Sequence variants of a minibinder against a Clostridiaceae arylesterase

The target is an arylesterase from Clostridiaceae, modelled with this sequence: MKIVCIGDSITFGYGVQSNENWINILNDKLNITFINRGLNGDTSSGMLFRSYEDIIKLKPNGVIIMGGTNDFLMNYAYNKTLENITYISKEVMNYNIKVYIGIQPPTYPEVAKTFWDPYVNYEEVNIKIHNYRKNIIQFCKNKGIKFFDFFTLFNEHKNEWDSLYVDGIHPSAKGHKLISEEIIFSRL

The starting design is an 86-residue minibinder: GKKKIGPEELGFHLGNFYIYFSLDLDTTLRVAKTPEHRNFGLDLLKNDLEEFFSNLRDKFELTEEQSKIAVELERALNEIADSYMG

Predicted structure:
């Protein structure tokens, strides 16, 4: 069984070693092959562009799609992200590939503004993720698509955010472990 | 009321967008299989470019000089994308 993981730097594993990213944790723990197609800095438009080459051409049994954080850092409307992710999902389903949606963790604004662009309003980024979350969950329910809500998961562990992030945007090794545990617990 | 923006803040927003634009462009040129596929990716990139600059002008009251800089950059990035279209 082969599952592609397409996304941005959170999927790529920026800021952690390869054995610490959530995809490789899954490869070590499950009898399933997970293929990392995370790309640092990618937007949902970039993911749409490469979706045939990085998902459909690989002929996987499933795909985990998680994207939009960079869209929101660029201040794009969450509707655009929603349109791109739902478009990818519907196209992939036409090839008998099972779709899973990952909903990205929030930013940690107090830390992100010190490591990244201080003029980005990371609280507003989190509001956009929340609005995207509400809409993508409705899409998932309407299509019978399983989703993993890392936004809620990380907010439930807010008292641990100092240990869960490397720079206020990217999960630490502990943050990646938390992501992998949610996927394992939820059962694919 | 739109909010005024200082030159330092404008520079950060433009610089960050330029980095994302460059990464998406590189990916498009490297991954595209045909001129049609490349043109599709370039069109997506131009749409993102339009979204960014529209949002910038909607959120901030730009001075005449700041507006000129934004218009010139938007045109230059469009020209770069257009230079690769078949």
């Amino acid at each position: 069984m082969k599952i592609v993981c397409i996304g941005d730097s959170i999927t790529f594993g920026y800021g952690v070693q390869s054995n610490e990213n959530w995809i490789n944790i899954l490869n070590d723990k499950l009898n399933i092959t997970f293929i990392n197609r995370g790309l640092n800095g990618d937007t949902s438009s970039g993911m749409l562009f490469r979706s045939y080459e990085d998902i459909i051409k690989l002929k996987p049994n499933g795909v985990i799609i998680m994207g939009g954080t960079n869209d929101f850092l660029m201040n794009y409307a969450y509707n655009k992200t929603l349109e791109n992710i739902t478009y990818i999902s519907k196209e992939v389903m036409n090839y008998n590939i099972k779709v899973y949606i990952g909903i990205q963790p929030p930013t940690y604004p107090e830390v992100a503004k010190t490591f990244w662009d201080p003029y980005v309003n990371y609280e507003e980024v989190n509001i956009k993720i929340h609005n995207y979350r509400k809409n993508i969950i409705q899409f998932c329910k309407n299509k019978g698509i399983k989703f993993f809500d890392f936004f809620t998961l990380f907010n439930e562990h807010k008292n641990e955010w100092d240990s869960l992030y490397v720079d206020g945007i990217h999960p630490s090794a502990k943050g990646h472990k938390l992501i992998s545990e949610e996927i394992i617990f939820s059962r694919l | 009321g739109k909010k005024k923006i200082g030159p330092e803040e404008l520079g950060f927003h433009l610089g960050n967008f330029y980095i994302y634009f460059s990464l998406d462009l590189d990916t498009t040129l490297r991954v595209a299989k045909t001129p049609e596929h490349r043109n599709f990716g370039l069109d997506l990139l131009k749409n993102d470019l339009e979204e960014f600059f529209s949002n910038l002008r909607d959120k901030f009251e730009l001075t005449e000089e700041q507006s000129k800089i934004a218009v010139e950059l938007e045109r230059a990035l469009n020209e770069i994308a257009d230079s690769y279209m078949g």

All structures and binding changes described here are computed predictions for each variant, not measurements.

Round 1 makes the change D48S in helix 2 of the starting design, which serves as the first parent. Binder D48 hydrogen-bonds to target S45, lies against target Y76 and forms a salt bridge with target K80. The change is predicted to be strongly deleterious, and the parent is kept. The variant cannot be placed reliably on the target, so its contacts are unknown. Serine is shorter and uncharged, and probably cannot replace a carboxylate that serves both a hydroxyl and a lysine.

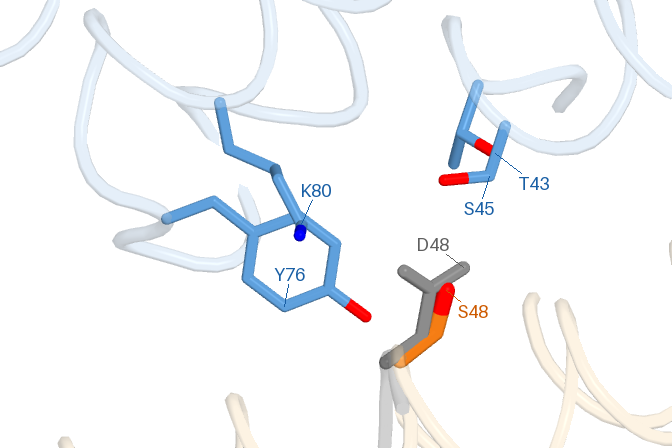
D48S is shown with the old side chain in gray, the new one in orange, and target T43, S45, Y76 and K80 in blue. These views use one predicted model apiece and draw its polar contacts as dashes; the discussion ignores those that don't recur across predictions.

Round 2 combines E9I and F17R in binder helix 1, where E9 rests against target Y119 and F17 against target M74. Together they are computed to be highly unfavorable, and no dependable binding geometry emerges. A charged arginine beside the nonpolar methionine is a plausible cost, but its effect cannot be separated from that of E9I.

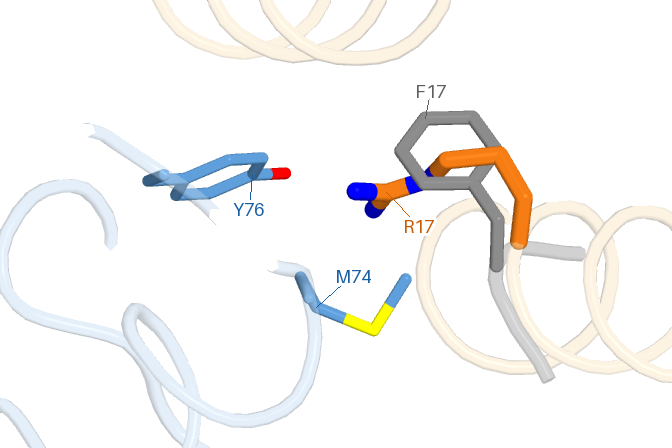
F17R is shown near target M74 and Y76, with the variant laid onto the parent's pose.

In round 3, the binder loop change K33L accompanies D48A in helix 2. K33 touches target E53 and sits near the like charge of target K57, while D48 engages target S45, Y76 and K80. The pair is predicted to be strongly deleterious, and the binder's position becomes uncertain. Any relief of repulsion between the lysines is probably outweighed by removal of the D48 carboxylate, in line with round 1, although neither change is isolated here.

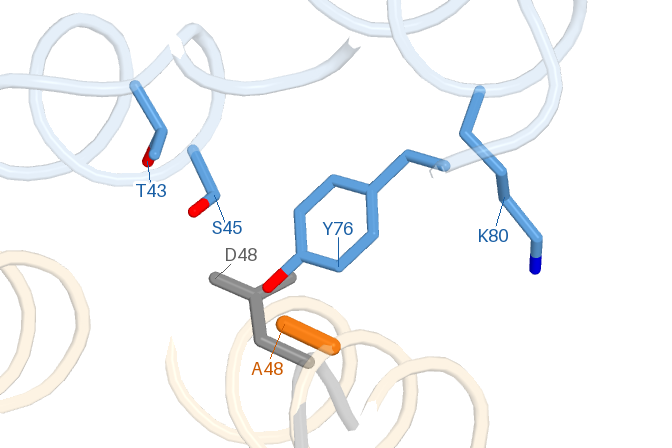
D48A is shown with target T43, S45, Y76 and K80.

Round 4 introduces L44F in binder helix 2, replacing a leucine that nestles against target L48 and F49. This is computed to be highly unfavorable. The modelled complex is too uncertain to assign contacts to the new ring. Since phenylalanine is also hydrophobic, the likely difficulty is size and shape: a broad, rigid ring may not fit where a branched aliphatic chain does.

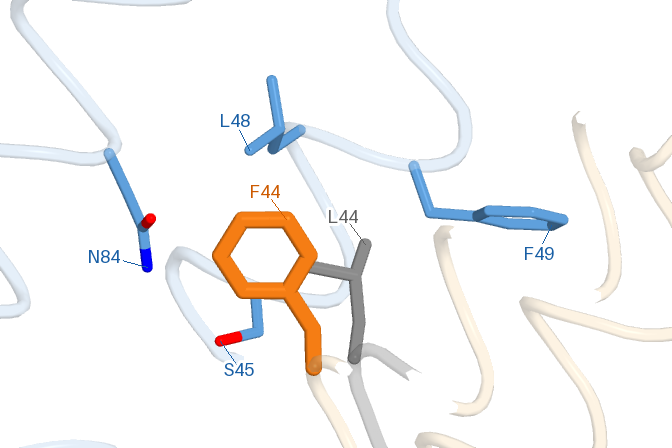
L44F is shown with target S45, L48, F49 and N84.

Round 5 pairs F12W in binder helix 1 with G41Y in helix 2. F12 lies across target D117, P118 and Y119, whereas binder G41 only grazes target F49. The combination is predicted to be strongly deleterious and yields no trustworthy arrangement of the two proteins. Both changes add bulk, so crowding at either site could hold the helices away from the target.

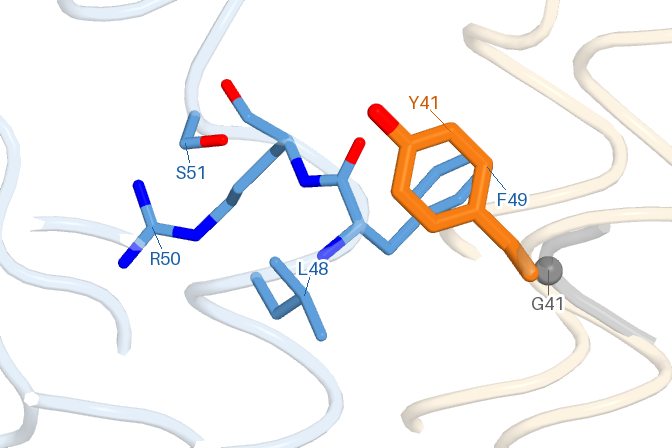
Binder G41Y is shown near target L48, F49, R50 and S51, with the variant laid onto the parent's pose.

Round 6 returns to binder L44, the helix 2 neighbor of target L48 and F49, with L44Y. Tyrosine is computed to be highly unfavorable here, and the binding mode is unresolved. With phenylalanine giving a similar result, the shared aromatic ring is a likelier cause than the tyrosine hydroxyl.

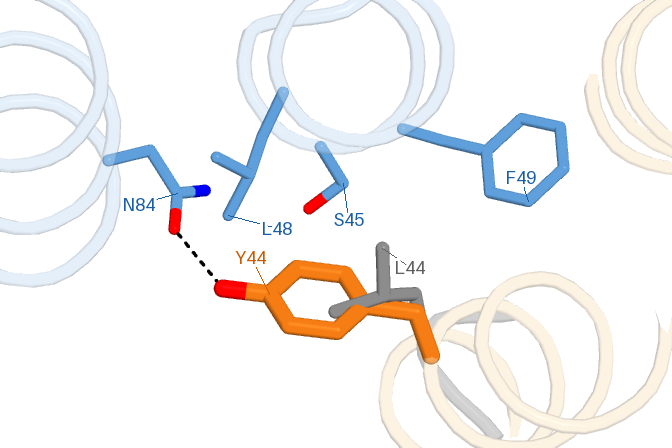
L44Y is shown with target S45, L48, F49 and N84.

Round 7 tests E9F alone, at the binder helix 1 position that leans on target Y119. The change is predicted to be strongly deleterious, leaving no reliable complex to inspect. A nearby tyrosine does not guarantee useful ring stacking. This position may prefer a polar, well-solvated side chain, which would also fit the isoleucine variant of round 2, but the contacts do not establish a reason.

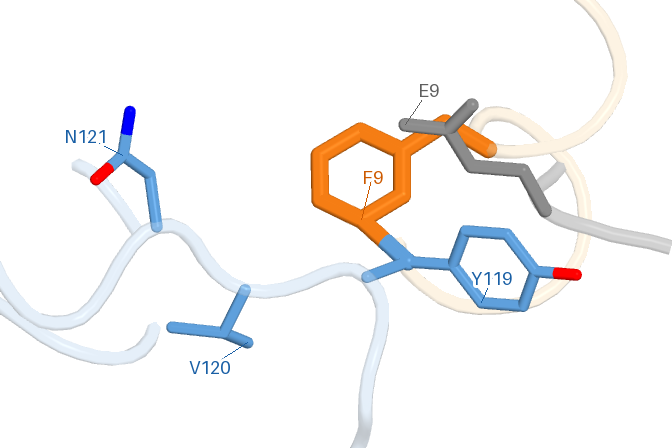
E9F is shown with target Y119, V120 and N121.

Round 8 brings together E8M in binder helix 1 and N55L in helix 2. E8 hydrogen-bonds to target Y119, and N55 to the backbone of target N75. The result is computed to be unfavorable, so the starting design remains the parent. The variant's placement is doubtful, but both changes exchange a hydrogen-bonding group for a nonpolar one, and losing either bond could account for the decline.

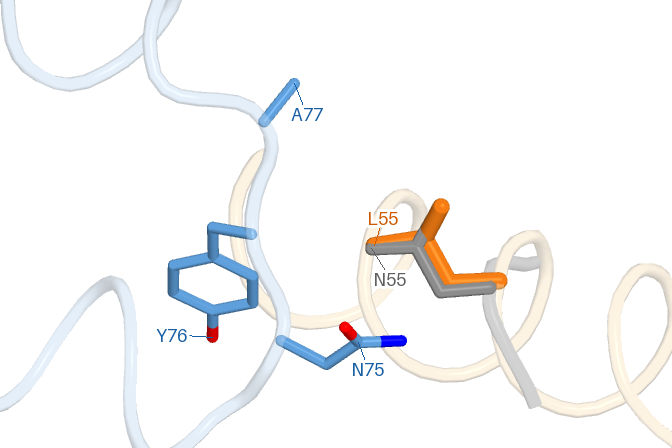
N55L is shown with target N75, Y76 and A77.

Round 9 makes Y20Q in binder helix 1. The tyrosine contacts target G41, N70 and M74 and hydrogen-bonds to N70. This change is predicted to be strongly beneficial, and the variant becomes the parent. Q20 hydrogen-bonds to the backbone of target G41 and lies against target T43 and M74. Elsewhere, binder N47 gains a hydrogen bond to target K80, binder V31 leaves target E53, and binder K33 is no longer close to target K57. Glutamine seems to offer the reach and the polar tip needed to meet the backbone, and its slimmer shape may let the whole binder settle differently.

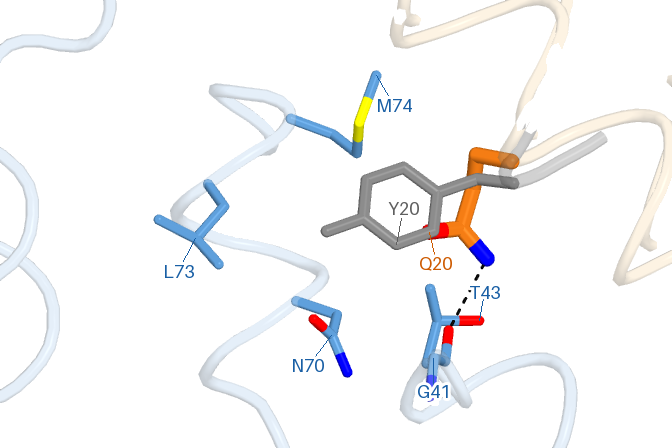
Y20Q is shown with target G41, T43, N70, L73 and M74.

Round 10 applies F40M to the Y20Q parent. Binder F40, in helix 2, presses against target L48 and F49. Methionine is computed to be unfavorable and is not retained. It makes only glancing contact with those two residues, and the bond between binder N47 and target K80 disappears. The phenyl ring probably covers this hydrophobic patch more fully than a narrow, flexible chain can.

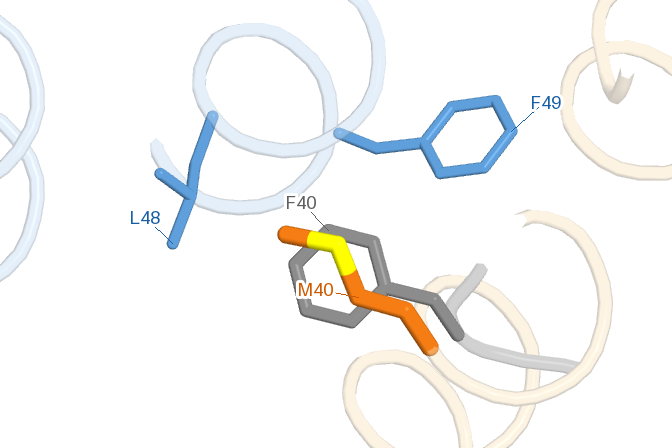
F40M is shown with target L48 and F49.

In round 11, N55D alters the binder helix 2 asparagine that hydrogen-bonds to the backbone of target N75. It is predicted to be strongly deleterious, with no well-defined docking of the binder. Aspartate is nearly the same size as asparagine, but it is charged and its side chain cannot donate a hydrogen bond. If the partner is the backbone carbonyl, the change would leave two acceptors facing each other.

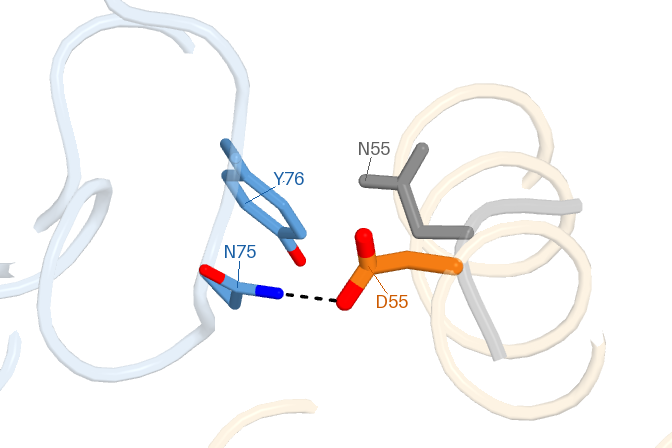
N55D is shown with target N75 and Y76.

Round 12 places serine in both binder helices, through Q20S and N55S. Q20 bonds to the backbone of target G41 and touches target T43 and M74, while N55 bonds to the backbone of target N75. The double change is computed to be highly unfavorable, and its contacts cannot be assigned with confidence. Serine can form hydrogen bonds but may be too short to reach either backbone site; the share of each change is unknown.

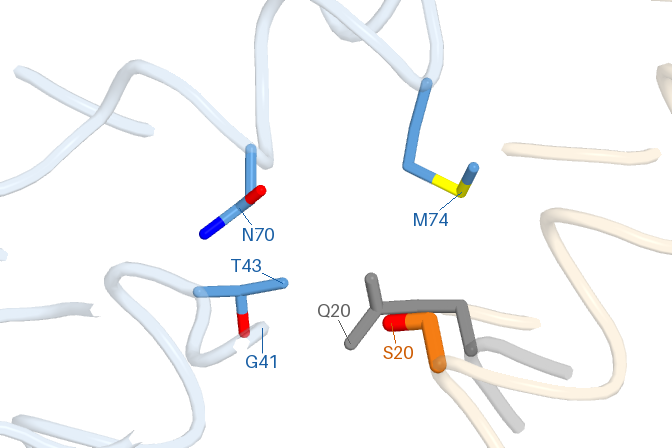
Q20S is shown with target G41, T43, N70 and M74.

Round 13 couples Q20F in binder helix 1 with K59S in helix 2. In the parent, Q20 meets target G41, T43 and M74, and K59 forms a salt bridge with target E124. These changes are predicted to be strongly deleterious. F20 sits against target G41, N70 and M74, much as the original tyrosine does, but without a hydrogen bond, and S59 merely brushes target N75. Binder D24 gains a bond to target T43 and binder V31 regains target E53, while binder N47 loses target K80. The lost polar interactions probably outweigh the gains, though neither change can be blamed alone.

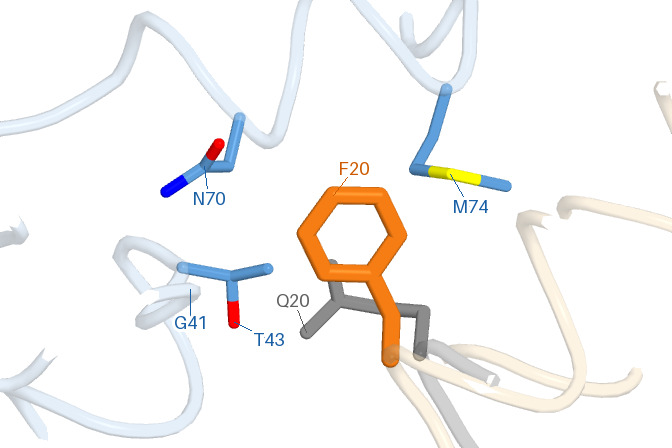
Q20F is shown with target G41, T43, N70 and M74.

Round 14 tests Q20M by itself, replacing the binder glutamine that bonds to the target G41 backbone and rests on target T43 and M74. The change is computed to be highly unfavorable. M20 keeps only the contact with M74. Binder T27 and V31 now touch target F49 and E53, respectively, and binder K33 again approaches target K57. Because methionine is about as long as glutamine, the comparison suggests that the amide matters as well as the reach.

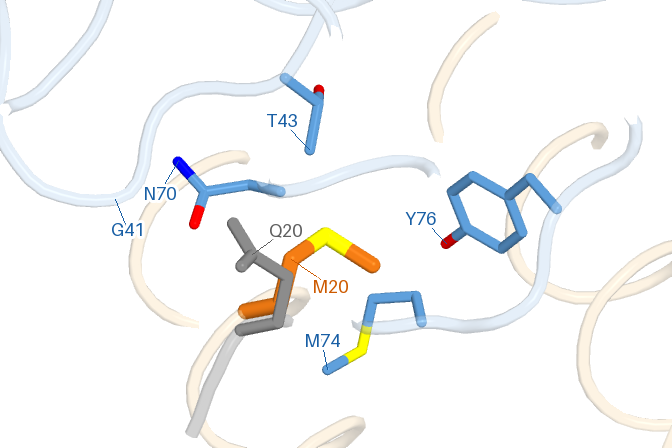
Q20M is shown with target G41, T43, N70, M74 and Y76.

Round 15 makes F12I and Q20N in binder helix 1. F12 covers target D117, P118 and Y119, and Q20 engages target G41, T43 and M74. The pair is predicted to be strongly deleterious, leaving the Y20Q design as the parent. I12 misses P118, and N20 touches only M74. Binder E8 loses its hold on target Y119 and binder N47 its bond to target K80, although binder D24 bonds to target T43 and binder V31 meets target E53. Asparagine, one methylene shorter than glutamine, appears unable to reach the backbone, but reduced packing at position 12 may contribute too.

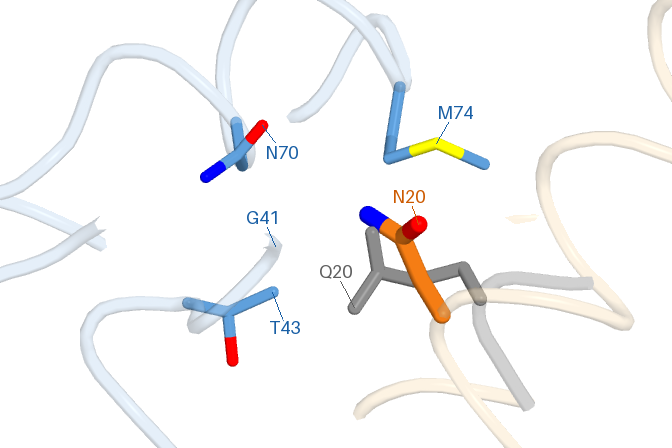
Q20N is shown with target G41, T43, N70 and M74.

Round 16 introduces D24Q in binder helix 1, where the parent's aspartate lies close to the like charge of target D42. The change is computed to be favorable and is carried forward with Y20Q. Q24 hydrogen-bonds to target T43. Aspartate also makes such a bond in the starting design and some variants, so the likely advantage of glutamine is that it does so without bringing a negative charge near D42.

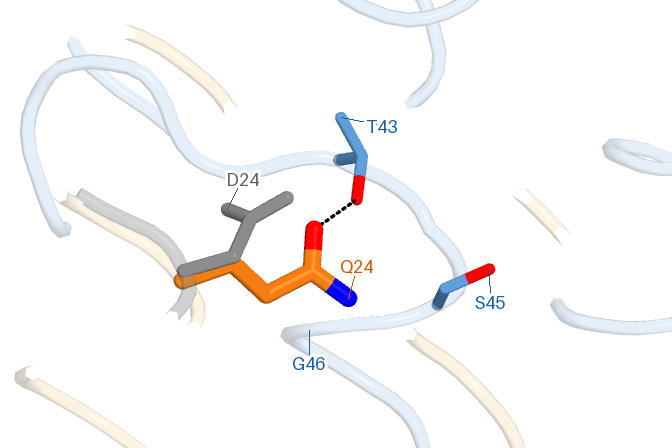
D24Q is shown with target T43, S45 and G46.

Round 17 adds N16R and T28I to this parent, both in binder helix 1. N16 hydrogen-bonds to target D117, and T28 rests against target F49. The combination is predicted to be beneficial, and both changes are kept. R16 forms a salt bridge with target D117, hydrogen-bonds to the backbone of target L73 and lies along target M74 and V120, while I28 maintains the contact with F49. Arginine may help by joining a complementary charge to a long stem that can pack, and isoleucine may suit the aromatic surface better than threonine. No variant separates the two effects.

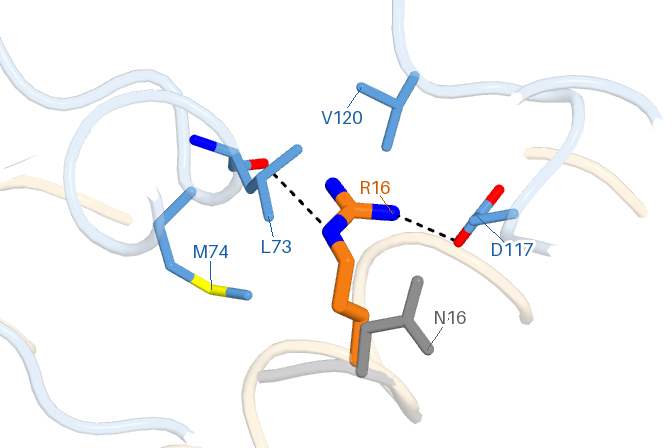
N16R is shown with target L73, M74, D117 and V120.

The best design overall carries N16R, Y20Q, D24Q and T28I. Relative to the start, this set is computed to be highly favorable, and its interface is predicted with confidence.

Its sequence is: GKKKIGPEELGFHLGRFYIQFSLQLDTILRVAKTPEHRNFGLDLLKNDLEEFFSNLRDKFELTEEQSKIAVELERALNEIADSYMG

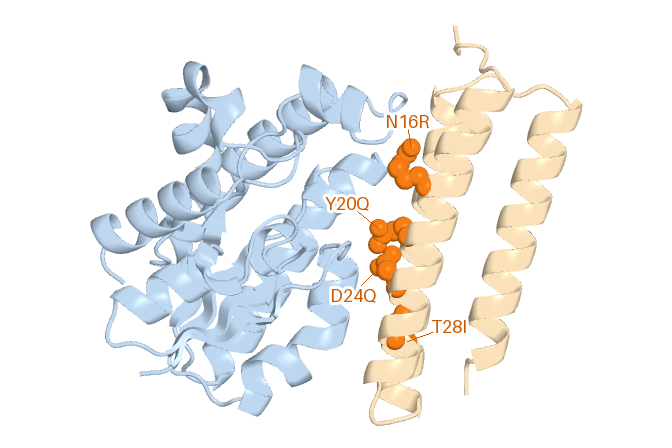
The whole final complex is shown with the target in pale blue, the binder in pale orange, and the side chains that differ from the start as orange spheres.

The predictions favor a binder whose first helix reaches the target's polar groups with long side chains. The clearest preference is for glutamine at binder position 20, bonding to the backbone of target G41; variants with aromatic, nonpolar or shorter residues there all fare worse, some alongside a second change. A neutral glutamine at position 24 suits target T43 and avoids repelling target D42. Arginine at 16, facing target D117, and isoleucine at 28, on target F49, are favored as a pair. Binder E8, E9, F12 and H13 remain gathered around target Y119.

On the second helix, the predictions favor keeping an aromatic F40 and an aliphatic L44 against target L48 and F49, an acidic D48 at target S45 and K80, and a neutral amide, N55, at the backbone of target N75. They disfavor aromatic rings at binder positions 9 and 44, methionine at 40, loss of the carboxylate at 48 and a negative charge at 55. Arginine at 17 and added bulk at 12 or 41 are also suspect, although each appears only together with another change.